Nanobody replacements against a Verrucomicrobiota POTRA domain-containing protein

The surface covered by this nanobody is made up of an exposed β-strand, part of a neighbouring helix and the loop that ends the target chain. The target is a POTRA domain-containing protein from a Verrucomicrobiota bacterium, and the sequence shown may be just one domain of it. Nothing here is measured: the complexes are predicted, and effects on binding are inferred from how their modelled interfaces rate.

Target sequence: MKALGFLGLFFIMNGSPLFAGPLQFAGGDGSSIESAVIIRGAKNEGEGISAEHQYLSSHFGSWFLKRQALINKKGRFYDQMQITDKTGSDRLVYFDITEFFAK

Starting nanobody (VHH, 122 residues): EVQLQASGGGLVQAGGSLRLSCAASGSIFGIYYAAWYRQSPGKERELVAKSFDGRTSYADSVKGRFTISNDAAKNTVDLQMNSLKPEDTAVYYCNALIRTDPSDIIVAERVWGQGTQVTVSS

Predicted structure:
């Protein structure tokens, strides 16, 4: 990517017409709804779900999903991910999925 | 405990048809959202078709050939696949948001079915 001094054109040349940037993780550490990891830049639920999995793998290593619940709070949608990590510990991780839910 | 069971995959010649079915079982209060995804080796899982709030949408590659439908009485979500092409070869997964809990906080649980292989020979 030749991004030096040509941000607008180079973003367009990288083929992301609606979003200026790549997949992003914002917000908190996912320990609560208030600290949910915000997933930005996903074009649809497939990309968004892959991003949730990428985040979990990078932060917890090996994991497996016990339960995934949808929460609607004041018009925002959250995935509550109940996982077991490589040490056998269970935890809840919250993602704000409002940008990609049902797309 | 709620489960989704996918069925209907198999081997078919190009131009043929298959109907995939995804049945929800367990204590359920309804299906809010249903979708079919597919994944070919070496590729990311892609959304093929979805149904939400009476609306349906499809990946461009399957529009006009695939139809998603719900049967609330049977708690099933079907994918009718017509005019199949070798490019449609993949493992197909169903996904649904299923209301299992009357809690105001938890709207639904997201549930995945096991994959079912669809192979389209030329």
């Amino acid at each position: 990517m030749k991004a030096l001094g040509f941000l607008g054109l180079f973003f367009i040349m990288n083929g992301s017409p609606l979003f200026a940037g790549p997949l992003q993780f914002a917000g908190g550490d996912g320990s609560s709804i208030e600290s949910a990891v915000i997933i930005r830049g996903a074009k649809n639920e497939g990309e968004g779900i892959s991003a949730e999995h990428q985040y979990l793998s990078s932060h917890f290593g090996s994991w497996f999903l016990k339960r995934q619940a949808l929460i609607n709070k004041k018009g925002r949608f959250y995935d509550q991910m109940q996982i077991t990590d490589k040490t056998g510990s269970d935890r809840l991780v919250y993602f704000d999925i409002t940008e990609f839910f049902a797309k | 405990e709620v489960q989704l069971q996918a069925s209907g995959g198999g081997l078919v010649q190009a131009g043929g048809s298959l109907r995939l079915s995804c049945a929800a079982s367990g204590s359920i209060f309804g299906i809010y959202y249903a979708a079919w995804y597919r994944q070919s080796p070496g590729k990311e899982r892609e959304l093929v078709a979805k149904s939400f709030d009476g609306r349906t949408s499809y990946a461009d590659s399957v529009k006009g050939r695939f139809t998603i439908s719900n049967d609330a009485a049977k708690n099933t979500v079907d994918l009718q696949m017509n005019s199949l092409k070798p490019e449609d070869t993949a493992v197909y997964y169903c996904n649904a948001l299923i209301r299992t809990d009357p809690s105001d906080i938890i709207v639904a649980e997201r549930v995945w079915g096991q994959g079912t292989q669809v192979t389209v020979s030329s």

Residues are numbered sequentially along each chain, not by an antibody scheme. In the starting model, binder Y33 in CDR1 hydrogen-bonds to E45 on the target helix and rests against it and target A102. In CDR2, K50 hydrogen-bonds to the backbone of target A102 and K103, while F52 lies against target F101 and A102. In CDR3, L97 contacts target L70 and F101. Binder A108 and R110 form backbone hydrogen bonds with L70 and Q68 of the target strand, and binder E109 makes a salt bridge with target R67. Each step modifies the best design so far and is compared with it.

Step 1. With Y33→F in CDR1 and I106→S in CDR3, the design ranks about the same, and the starting design is retained. Phenylalanine lacks the hydroxyl that Y33 offers to target E45, while serine removes a hydrophobic side chain that only grazes target L70. The variant has no reliable predicted placement, so its contacts are unknown. The tie does not establish that either replacement is harmless alone.

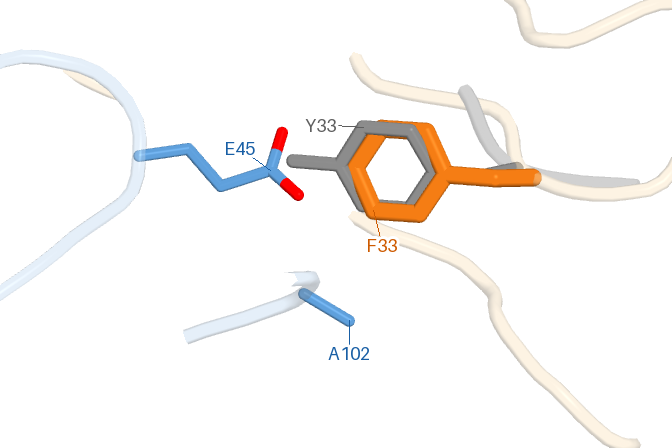
Y33→F beside target E45 and A102, with the old side chain in gray, the new one in orange and target residues in blue. Each close-up shows one of several predicted models, with close polar atoms joined by dashes; some don't hold up in repeat predictions, and the text doesn't count them.

Step 2. Y33→D together with R110→H in CDR3 ranks worse. Aspartate removes the ring that rests on target E45 and A102 and would bring a negative charge toward the glutamate. Histidine can in principle keep the backbone hydrogen bond to target Q68, but has less reach than arginine for lying along that residue. The modelled pose is uncertain, and the loss cannot be assigned to either replacement.

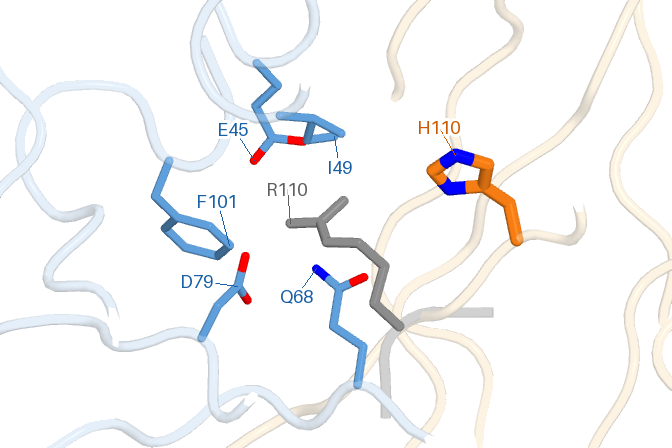
R110→H laid onto the earlier design's pose, with target E45, I49, Q68, D79 and F101.

Step 3. Y33→K, made alone, also ranks worse. Lysine could in principle pair with target E45, but it is flexible and has no flat face to set against E45 and A102. No dependable pose emerges to show such a pairing. A complementary charge appears insufficient to replace the tyrosine.

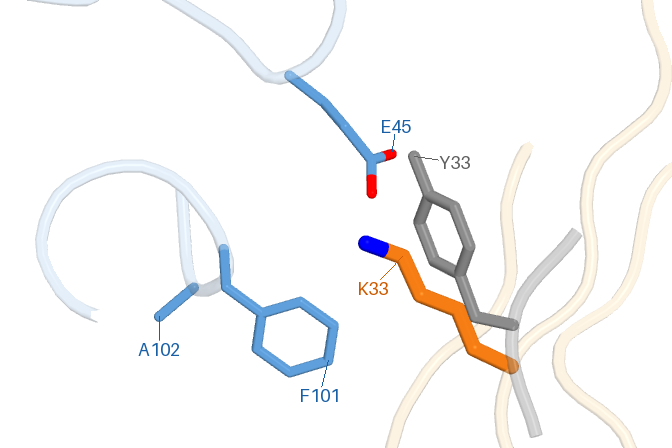
Y33→K near target E45, F101 and A102.

Step 4. The variant carrying Y33→H ranks worse than the best design so far. Histidine retains an aromatic ring and can donate a hydrogen bond, but it is shorter than tyrosine. It may be unable to reach target E45 while also covering A102, although the prediction is too uncertain to confirm this.

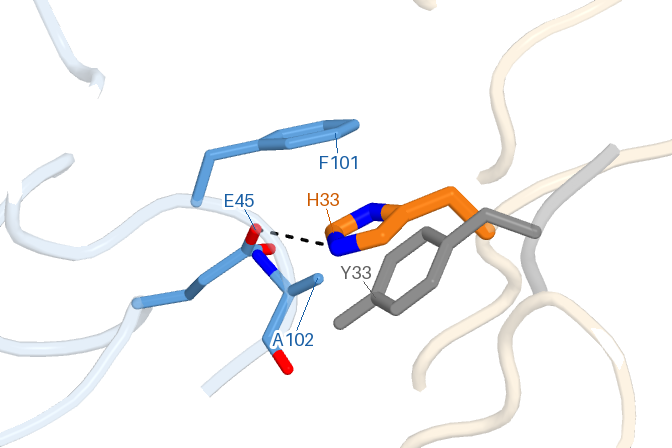
Y33→H with target E45, F101 and A102.

Step 5. Y33→V gives another design that ranks worse, again without a settled pose. Valine is small and nonpolar, so it can neither hydrogen-bond to target E45 nor fill the space of the ring. Steps 3 to 5 together suggest that tyrosine suits this site by combining reach, a flat surface and a hydrogen-bond donor.

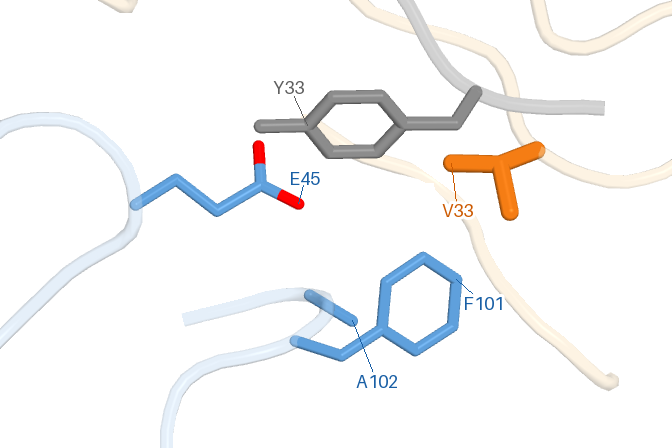
Y33→V alongside target E45, F101 and A102.

Step 6. After F52→I in CDR2, the design ranks worse. The original phenylalanine lies against F101 and A102 in the target's terminal loop. Isoleucine is also hydrophobic, but its branched shape presents less surface to a neighbouring ring. The new contacts cannot be read with confidence, so a preference for an aromatic side chain is an inference.

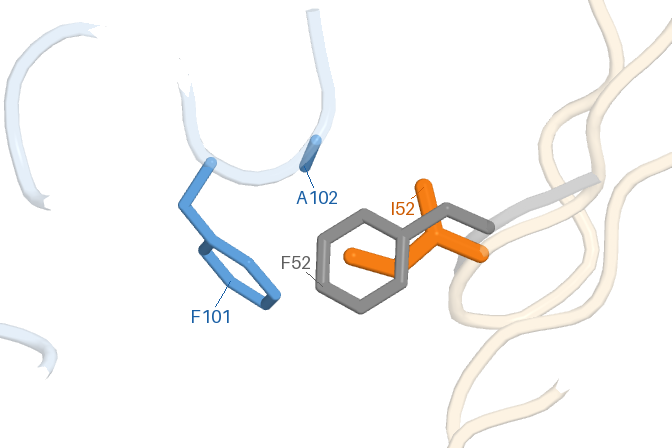
F52→I next to target F101 and A102.

Step 7. The CDR3 pair I105→T and V107→S ranks worse. Both original residues touch the target strand only lightly, I105 at I71 and N72, and V107 at L70 and I71. Smaller, more polar side chains may give up some hydrophobic cover or alter the loop's shape. These faint contacts do not clearly explain the result, and the variant's placement is unresolved.

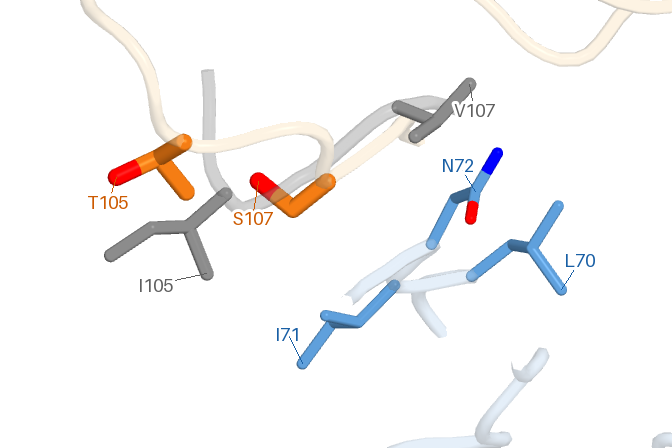
V107→S and I105→T along target L70, I71 and N72.

Step 8. I106→L leaves the ranking essentially unchanged and is not carried forward. The two side chains have the same size and similar hydrophobicity, and I106 makes only marginal contact with target L70. A neutral result fits so conservative a change, though there is no trustworthy pose for the leucine variant.

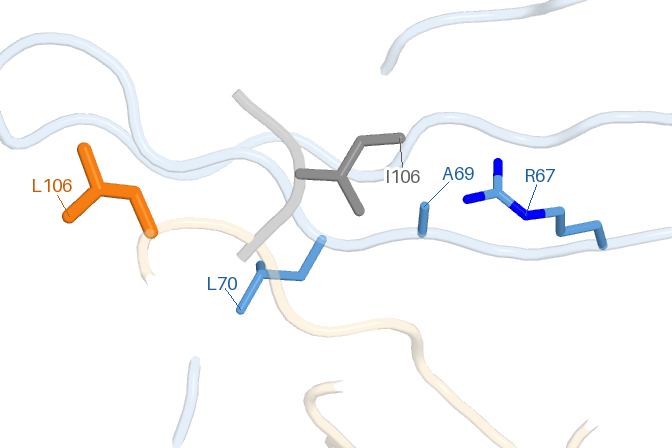
I106→L laid onto the earlier design's pose, near target R67, A69 and L70.

Step 9. Combining F52→W with P102→D in CDR3 produces a design that ranks better, and both replacements are carried forward. W52 keeps the contacts with target F101 and A102 and also meets target F77, so its broad ring sits against two phenylalanines. Binder position 102 has no steady target contact as either proline or aspartate, and any effect there would presumably be indirect. Elsewhere, the salt bridge between binder E109 and target R67 disappears. The added aromatic contact is a plausible contributor, but this step does not separate the two replacements.

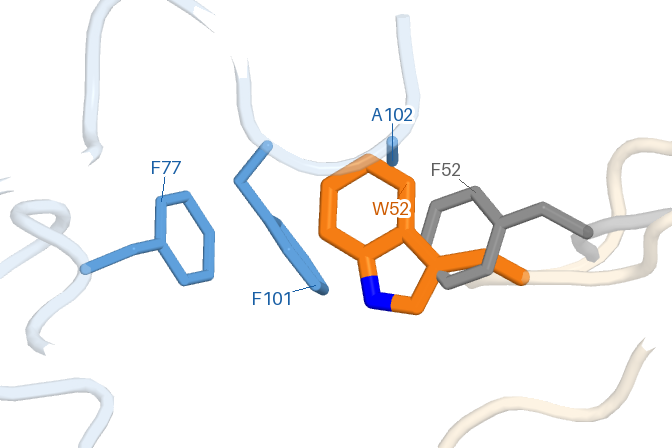
F52→W with target F77, F101 and A102.

Step 10. I105→Y with R110→F ranks far worse. Tyrosine adds bulk where I105 merely brushes target I71 and N72. Phenylalanine puts a rigid, nonpolar ring where the flexible, charged R110 lies along the polar target Q68. Either could disturb the fit of CDR3 against the strand, but the model gives no firm arrangement from which to tell.

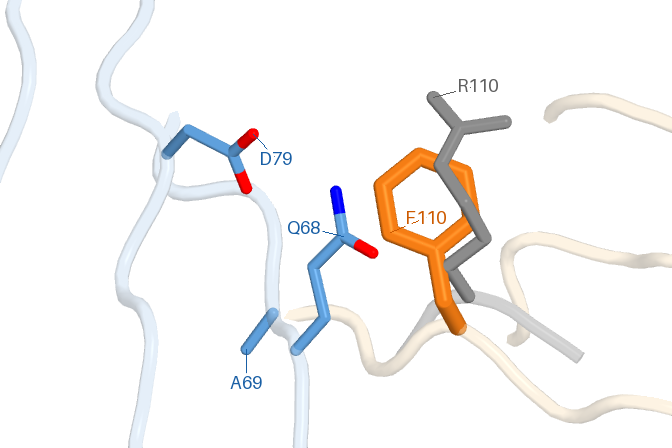
R110→F near target Q68, A69 and D79.

Step 11. With E109→V alone, the design ranks worse. In the best design so far, E109 has no salt bridge and only skims target R67, Q68 and A69. Valine removes the negative charge near R67 and adds a short, branched side chain. The pose is uncertain, and the weak earlier contacts do not account for the decline.

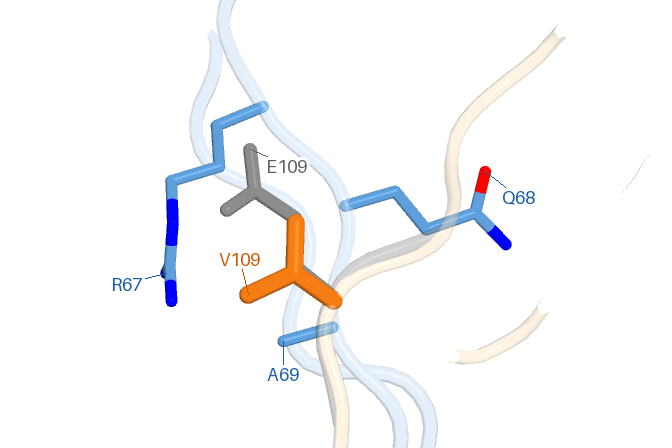
E109→V laid onto the earlier design's pose, beside target R67, Q68 and A69.

Step 12. The design with V107→M and R110→Y ranks far worse and has no dependable pose. Methionine lengthens a side chain that lightly touches target A69, L70 and I71, while tyrosine again puts a ring in place of the arginine next to target Q68. All three variants that replace R110 rank lower, which points to a role for its side chain beyond the backbone hydrogen bond. Each carries a second replacement, however, so that role remains tentative.

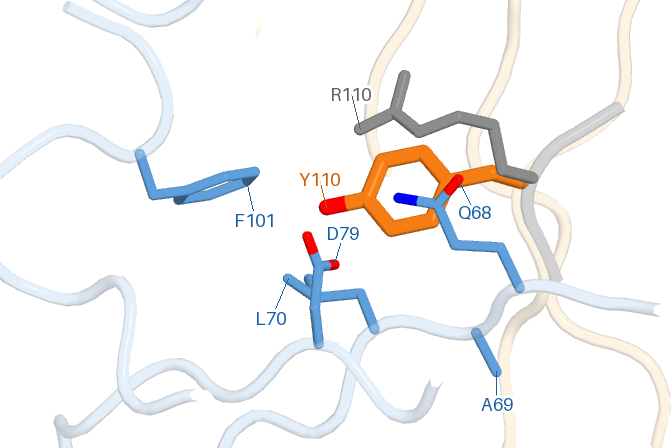
R110→Y laid onto the earlier design's pose, with target Q68, A69, L70, D79 and F101.

Step 13. E109→P ranks far better and becomes the best design so far. The proline itself only grazes target Q68 and A69, but the neighbouring binder R110 gains an additional hydrogen bond to Q68. Proline restricts the backbone and may hold this stretch of CDR3 in a shape suited to the target strand, which valine would not enforce. The result also shows that the predictions do not require a negative charge at position 109.

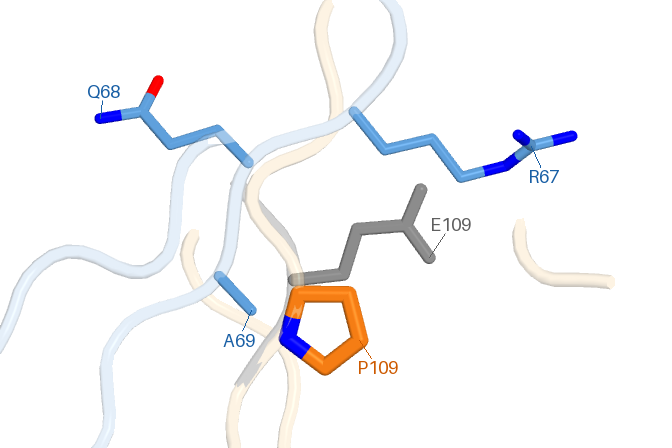
E109→P beside target R67, Q68 and A69.

Step 14. Y33→F, this time alone, ranks far worse. Before the replacement, Y33 hydrogen-bonds to target E45 and rests against E45 and F101. F33 contacts only target A102, and a salt bridge between binder K50 and E45 is lost as well. The hydroxyl therefore seems to anchor both the ring and the polar contacts around E45. The same replacement appears neutral in step 1, but there it accompanies I106→S in an earlier design and yields no reliable pose, so the present comparison is the more direct test.

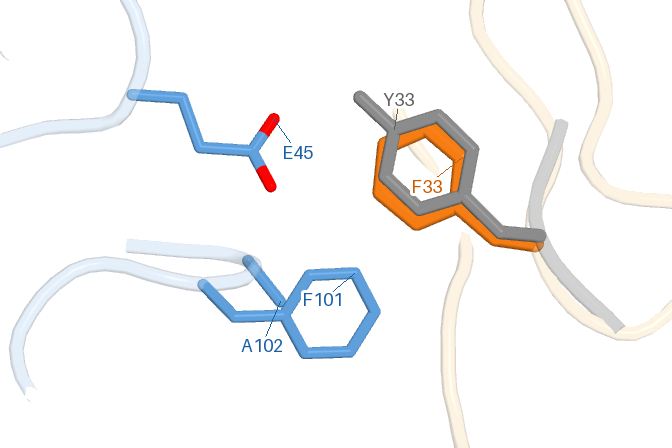
Y33→F with target E45, F101 and A102.

Step 15. P109→Y ranks better still and is carried forward. Where proline makes only glancing contact, tyrosine lies against target R67 and A69. An aromatic ring suits this spot because it can cover both the long arginine side chain and the small alanine, a span that valine lacks. The additional hydrogen bond from binder R110 to target Q68 is lost, so the direct contact apparently outweighs it. Proline and tyrosine probably help by different routes.

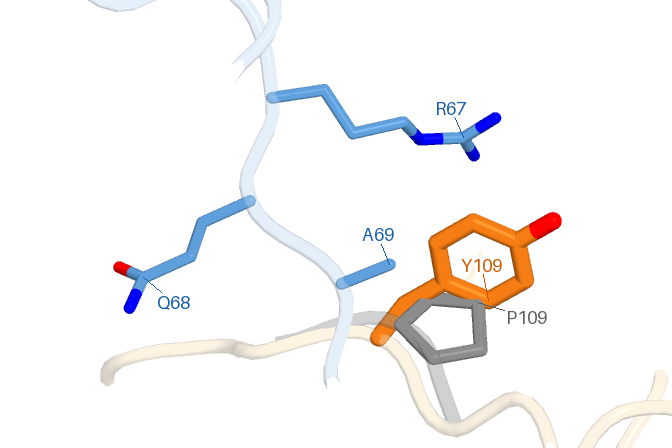
P109→Y with target R67, Q68 and A69.

Step 16. The reversion W52→F ranks about the same, and W52 stays. Phenylalanine now contacts the same target residues as tryptophan, namely F77, F101 and A102, although binder Y32 in CDR1 loses its contact with F101. Tryptophan is thus not needed to reach F77 in this design. That leaves open how much of the gain in step 9 comes from F52→W and how much from P102→D.

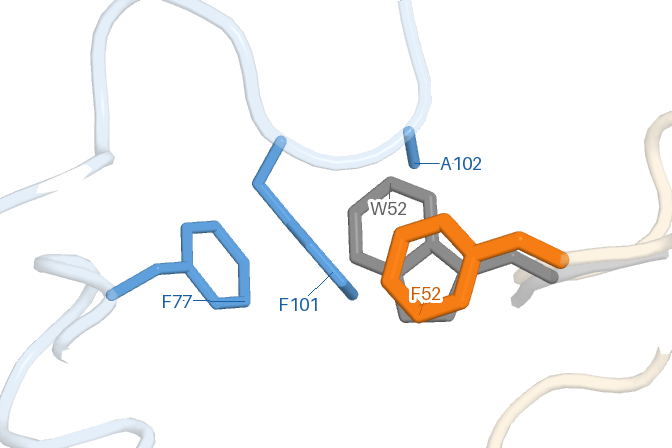
W52→F against target F77, F101 and A102.

The best design overall is the one from step 15. It differs from the start by F52→W, P102→D and E109→Y, ranks far better than the start, and has a confidently predicted interface.

Final nanobody: EVQLQASGGGLVQAGGSLRLSCAASGSIFGIYYAAWYRQSPGKERELVAKSWDGRTSYADSVKGRFTISNDAAKNTVDLQMNSLKPEDTAVYYCNALIRTDDSDIIVAYRVWGQGTQVTVSS

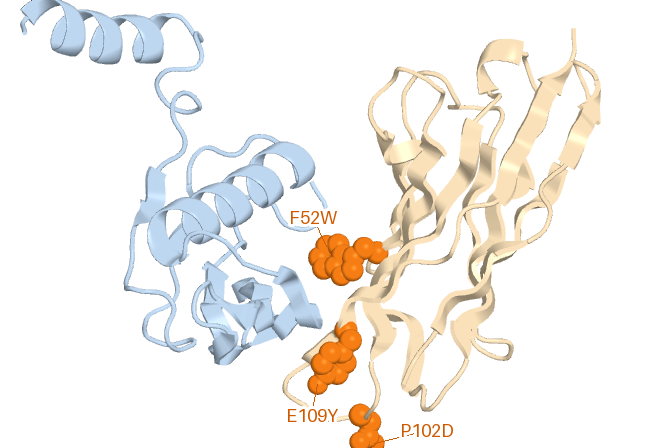
The whole final complex, with the target in pale blue, the binder in pale orange and the side chains that differ from the start as orange spheres.

Along the target strand, the predictions favor a CDR3 that pairs backbone to backbone, with binder I106, A108 and R110 bonded to target N72, L70 and Q68, respectively. Binder I105 rests on target K73. At position 109 they favor tyrosine, which covers target R67 and A69. Proline there also ranks well above glutamate, whereas valine ranks below it.

At the helix and terminal loop, they favor tyrosine at binder position 33, with its hydroxyl on target E45 and its ring against F101 and A102, and K50 bonded to the backbone of target A102 and K103. Position 52 is best served by an aromatic ring, either tryptophan or phenylalanine, against target F77, F101 and A102. Binder Y32 and L97 cover target L70 and F101, and Y32 also hydrogen-bonds to target N72, although neither position is varied here.

The predictions most clearly disfavor replacing Y33, even with phenylalanine, and they also disfavor isoleucine at position 52. On weaker evidence from paired replacements, they favor keeping R110 over any ring-bearing residue tried, and keeping I105 and V107 over smaller polar or larger side chains.